User: The target is a Streptomyces type II toxin-antitoxin system RelE/ParE family toxin.

Target sequence: MPVSPKHSPQRAQVAFTPECEPVLRKLSAAELVRLDRALVAISLDPWIGQEKPTRAGHVPLREYIEGSARVIYHVTVLGSVVIVAYLEA

Starting antibody Fv: VH: QVQLVQSGAEVKKPGASVKVSCKASGYTFTGFRINWVRQAPGQGLEWMGDINPYDGDTQYDKKFQGRVTMTRDTSISTAYMELSRLRSDDTAVYYCARVGGVARRAGSMDVWGQGTTVTVSS VL: DIQMTQSPSFLSASVGDRVTITCRASQGISIWLAWYQQKPEKAPKRLIYAAKVLDSGVPSRFSGSGSGTEFTLTISSLQPEDFATYYCQQGYSDLLTFGQGTKLEIK

Every structure and binding outcome here is computed, not measured.

Is there any binding penalty from L:K52E? I number each chain sequentially, with H: for heavy, L: for light and no prefix for the target.

Advisor: Yes, a large predicted penalty. In CDR-L2, L:K52 hydrogen-bonds to the L27 backbone and rests against A29 and L32. The mutant has no reliable pose, but the shorter glutamate cannot donate that bond, which may contribute.

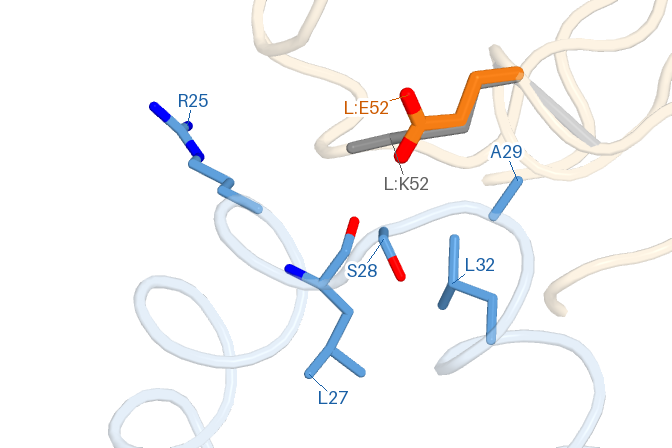
L:K52E overlaid on the baseline pose near L27, A29 and L32, with the old side chain gray, the new one orange and target residues blue. Dashes in these pictures mark polar contacts in a single prediction; the description keeps to bonds found in a majority of the models.

User: Does H:V102P give the target a stronger partner than the baseline?

Advisor: No, an equivalent one is predicted. H:V102 in CDR-H3 touches L39 and V40. Proline keeps both, adds V14 and S43, and forms a backbone hydrogen bond with V14, while H:A103 loses F16. These changes may cancel, and valine stays.

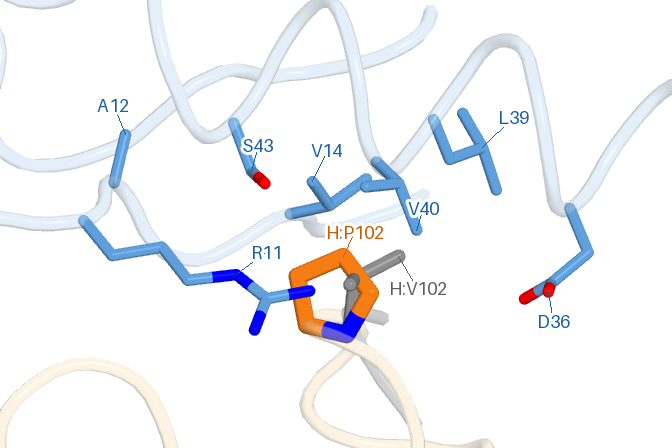
H:V102P among V14, L39, V40 and S43.

User: Would ordering L:V53M give me a better binder?

Advisor: No, expect a far worse one. L:V53 in CDR-L2 sits against helix residues A29 and L32. The mutant cannot be placed confidently; perhaps methionine is too long for this spot.

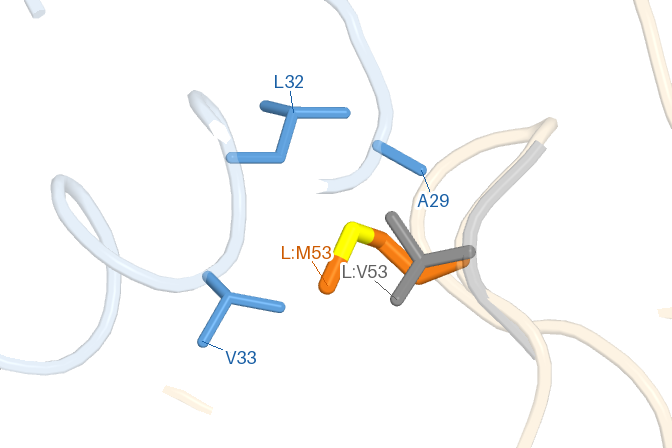
L:V53M beside A29, L32 and V33.

User: Does the L:S30Q plus L:A50V mutant bind less or more avidly?

Advisor: Much less avidly, by prediction. In the baseline, L:S30 in CDR-L1 hydrogen-bonds to E21, and L:A50 in CDR-L2 grazes L32. Added bulk could crowd either site, but the new pose is uncertain and neither swap can be singled out.

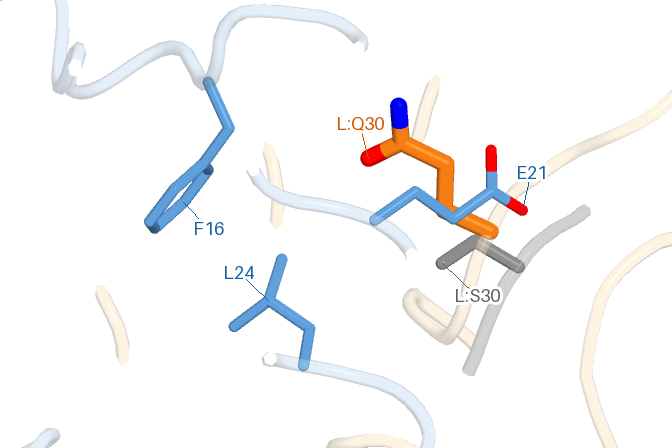
L:S30Q near F16, E21 and L24.

User: Does L:K52R with L:V53S bind more tightly or more loosely?

Advisor: Far more loosely in the model, with no dependable pose. Arginine keeps the charge but reshapes the group that bonds to L27, while serine offers A29 and L32 less nonpolar surface. Either could be responsible.

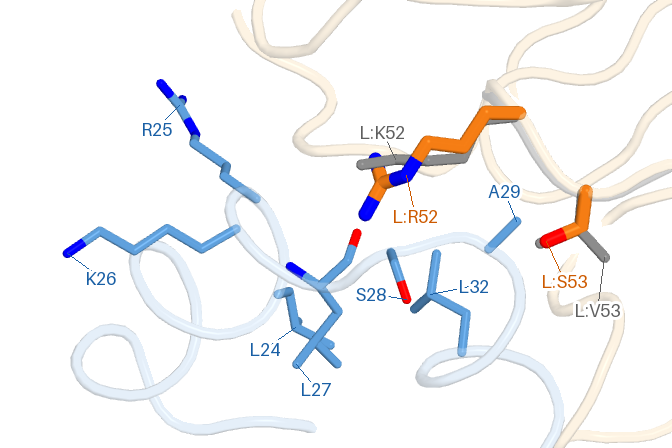
L:K52R and L:V53S overlaid on the baseline pose near L27, A29 and L32.

User: Tell me whether L:K52A gains or loses affinity.

Advisor: It loses a great deal of predicted affinity, and its placement is unresolved. Alanine lacks lysine's reach toward L27, A29 and L32. Since a neutral swap also fails, glutamate's negative charge is probably not the whole explanation for the earlier loss.

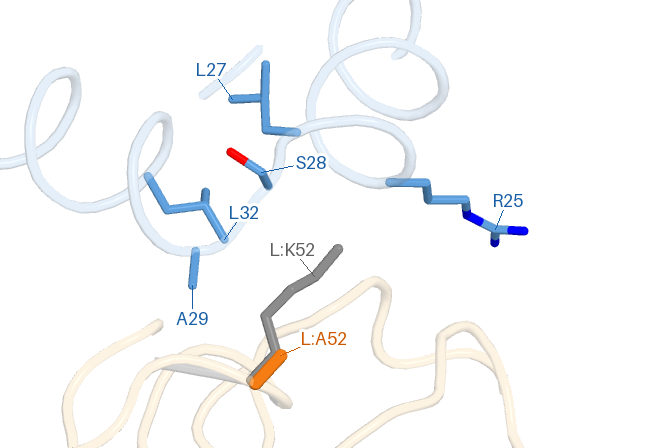
L:K52A overlaid on the baseline pose beside L27, A29 and L32.

User: Any binding penalty from H:T28V?

Advisor: None is predicted, and no bonus either. H:T28 in CDR-H1 leans on P9, whereas valine makes no lasting target contact. That contact seems dispensable, and the starting design remains the baseline.

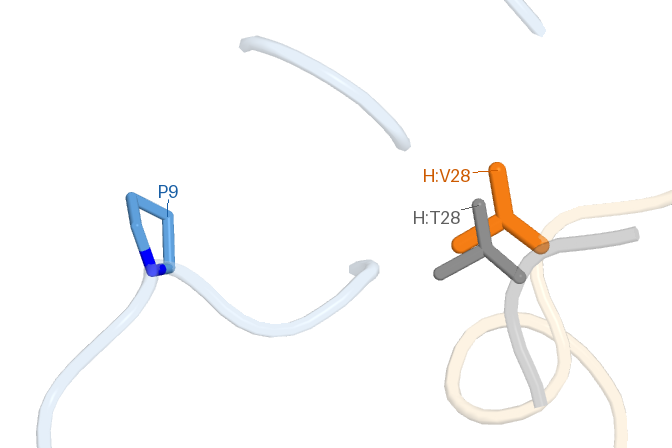
H:T28V near P9.

User: Could you check whether H:G31D with L:K52V makes a stronger partner?

Advisor: It makes a much weaker predicted partner. H:G31 in CDR-H1 only brushes P9 and R11, and the mutant's contacts are uncertain. Losing the lysine could be enough, given the single swaps there, so aspartate's effect is unknown.

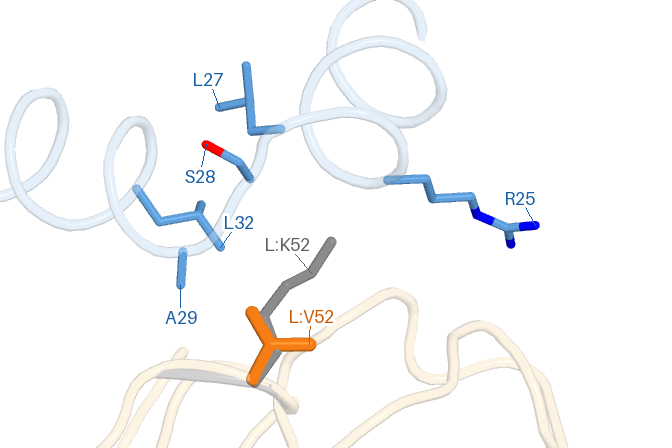
L:K52V overlaid on the baseline pose near L27, A29 and L32.

User: Would L:S30H plus L:W32E give me a better binder than I have now?

Advisor: No, a far worse one is predicted, without a trustworthy pose. L:W32 in CDR-L1 lies against F16 and L24, a hydrophobic patch that probably suits glutamate poorly. However, the serine that bonds to E21 is also replaced, so the cause is unsettled.

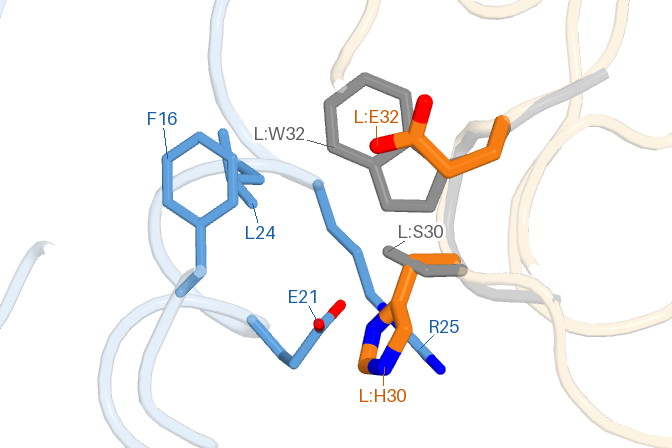
L:S30H and L:W32E overlaid on the baseline pose by F16, E21 and L24.

User: Does H:T30N with L:K52M bind less or more avidly than the baseline?

Advisor: It is expected to bind far less avidly. H:T30 in CDR-H1 touches S8 and hydrogen-bonds to the P9 backbone, but the mutant's pose is too uncertain to tell whether asparagine does the same. Methionine resembles lysine's nonpolar stem yet lacks the amine that bonds to L27. That loss would fit the other L:K52 swaps, although the heavy-chain swap may contribute too.

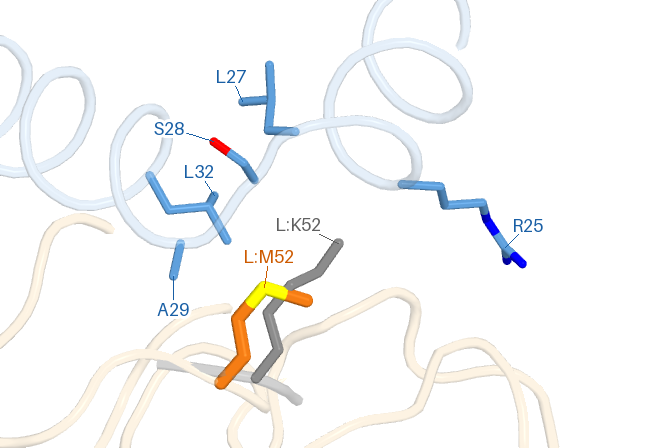
L:K52M near L27, S28, A29 and L32.

User: Does L:S30I bind more tightly or more loosely than the baseline?

Advisor: More tightly, the prediction says. Isoleucine trades serine's hydrogen bond to E21 for packing against E21 and R25, presumably along the nonpolar stretches of those charged side chains. Elsewhere, framework residue L:S67 gains a hydrogen bond to R25, H:Y54 picks up P9, and H:T30 loses S8. This mutant becomes the baseline.

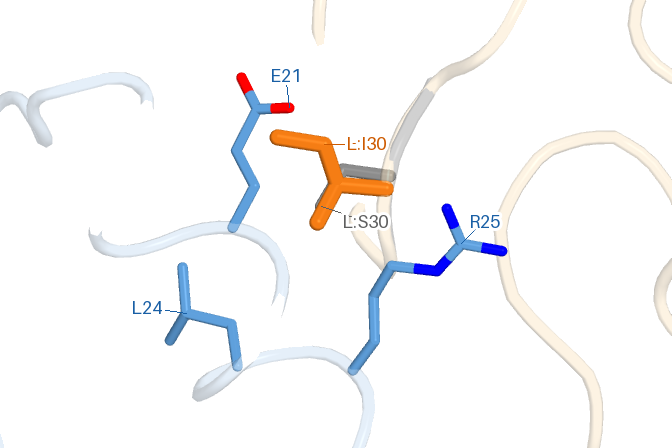
L:S30I beside E21, L24 and R25.

User: Tell me whether adding H:T28V and H:G31Y gains or loses affinity.

Advisor: It gains predicted affinity. In the baseline, H:G31 forms a backbone hydrogen bond with P9. Tyrosine instead lies against loop residues Q10 and R11 and reaches helix residue L44, while H:V28 again gives up threonine's contact with P9. Because H:T28V alone is neutral in the starting design, the tyrosine's broad ring is the likelier source of the gain, though it is not tested alone. Both swaps join L:S30I in the baseline.

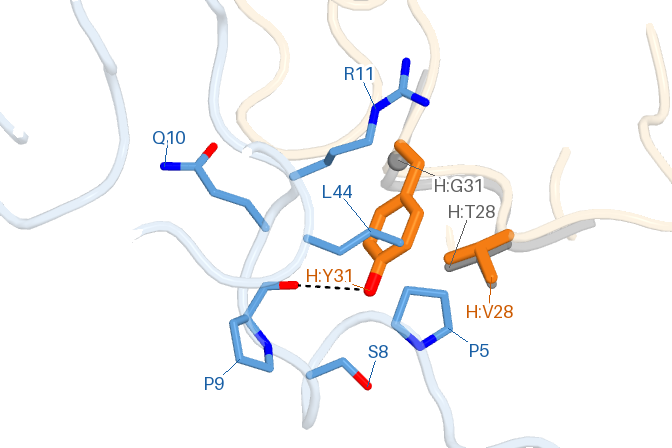
H:G31Y and H:T28V near P9, Q10, R11 and L44.

User: Any binding penalty from H:G101A together with L:V53T?

Advisor: Yes, a large one in the model. H:G101 in CDR-H3 only skims R11, and alanine might crowd the loop or restrict a backbone shape that glycine allows. Threonine is about valine's size but brings a hydroxyl to a position facing nonpolar A29 and L32. With two swaps and no settled pose, the cause stays open, and neither is kept.

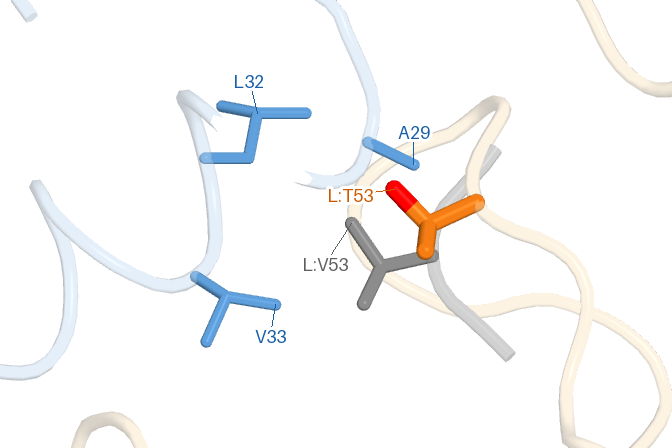
L:V53T beside A29, L32 and V33.

User: Could you check whether H:F32Y gives the target a stronger partner?

Advisor: It gives an equivalent one, by prediction. H:F32 in CDR-H1 rests on R11. Tyrosine preserves that contact and adds a hydrogen bond to R11, which perhaps only repays the cost of taking the hydroxyl out of water. The baseline keeps phenylalanine.

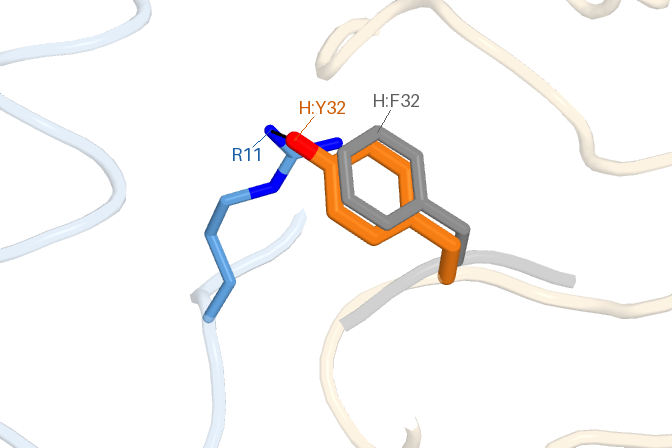
H:F32Y next to R11.

User: Would ordering H:Y31E give me a better binder than I have now?

Advisor: No, a worse one is predicted. H:Y31 touches Q10, R11 and L44, and glutamate keeps only the first two. A negative charge near R11 looks attractive, but it apparently does not make up for losing the ring and its reach to L44. Tyrosine stays.

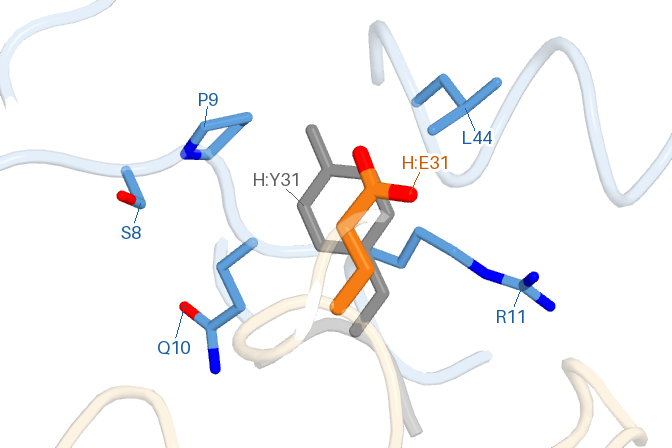
H:Y31E among Q10, R11 and L44.

User: Does H:A103V bind less or more avidly than the baseline?

Advisor: More avidly, as modelled. H:A103 in CDR-H3 touches F16 on a target strand, and so does valine, while L:W32 loses its contact with L24. The contacts alone do not explain the gain, though valine's two extra methyl groups may cover the aromatic ring more fully. This swap is kept.

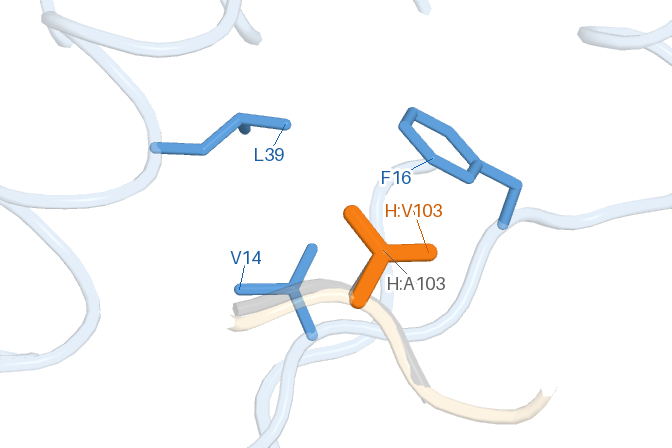
H:A103V near V14, F16 and L39.

User: Which design comes out best overall?

Advisor: The one carrying L:S30I, H:T28V, H:G31Y and H:A103V. It is predicted to bind far better than the starting design, and its interface is modelled with confidence.

Final Fv: VH: QVQLVQSGAEVKKPGASVKVSCKASGYVFTYFRINWVRQAPGQGLEWMGDINPYDGDTQYDKKFQGRVTMTRDTSISTAYMELSRLRSDDTAVYYCARVGGVVRRAGSMDVWGQGTTVTVSS VL: DIQMTQSPSFLSASVGDRVTITCRASQGIIIWLAWYQQKPEKAPKRLIYAAKVLDSGVPSRFSGSGSGTEFTLTISSLQPEDFATYYCQQGYSDLLTFGQGTKLEIK

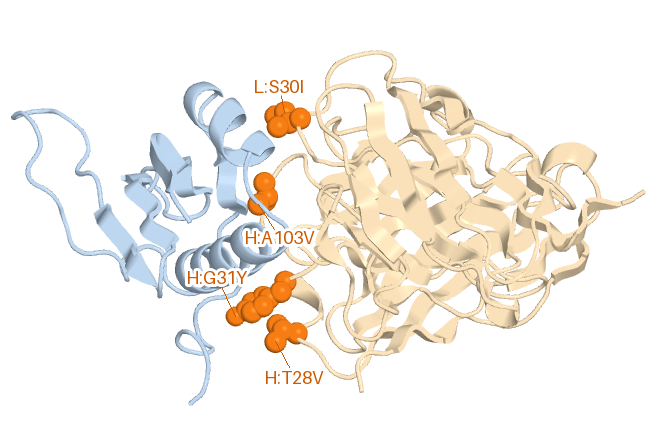
The whole final complex, with the target pale blue, the binder pale orange and the side chains that differ from the start as orange spheres.

User: What does this target want from a binder?

Advisor: The predictions favor close, largely nonpolar packing in three regions. Along the mostly helical stretch from E21 to L32, they favor isoleucine at L:30 against E21 and R25, lysine at L:52 to bond with the L27 backbone, and valine at L:53 against A29 and L32. L:I31 and L:S67 also contact this stretch, though neither is varied.

Around V14, F16, L39 and V40, they favor compact hydrophobic residues: valine or proline at H:102 and valine at H:103. L:W32 also covers F16, and the backbones of H:V102 and H:R104 hydrogen-bond to V14.

At the loop from P9 to R11, they favor aromatic rings: tyrosine at H:31, reaching L44, and either phenylalanine or tyrosine at H:32, with H:T30 and H:Y54 adding contacts.

They argue most strongly against replacing L:K52 or L:V53, since every mutant that does so fares far worse, although several carry a second swap. Glutamate at H:31 is also disfavored. L:W32E, L:A50V and H:G101A deserve caution, but appear only in pairs. An extra hydrogen bond, as with H:F32Y, need not improve predicted binding.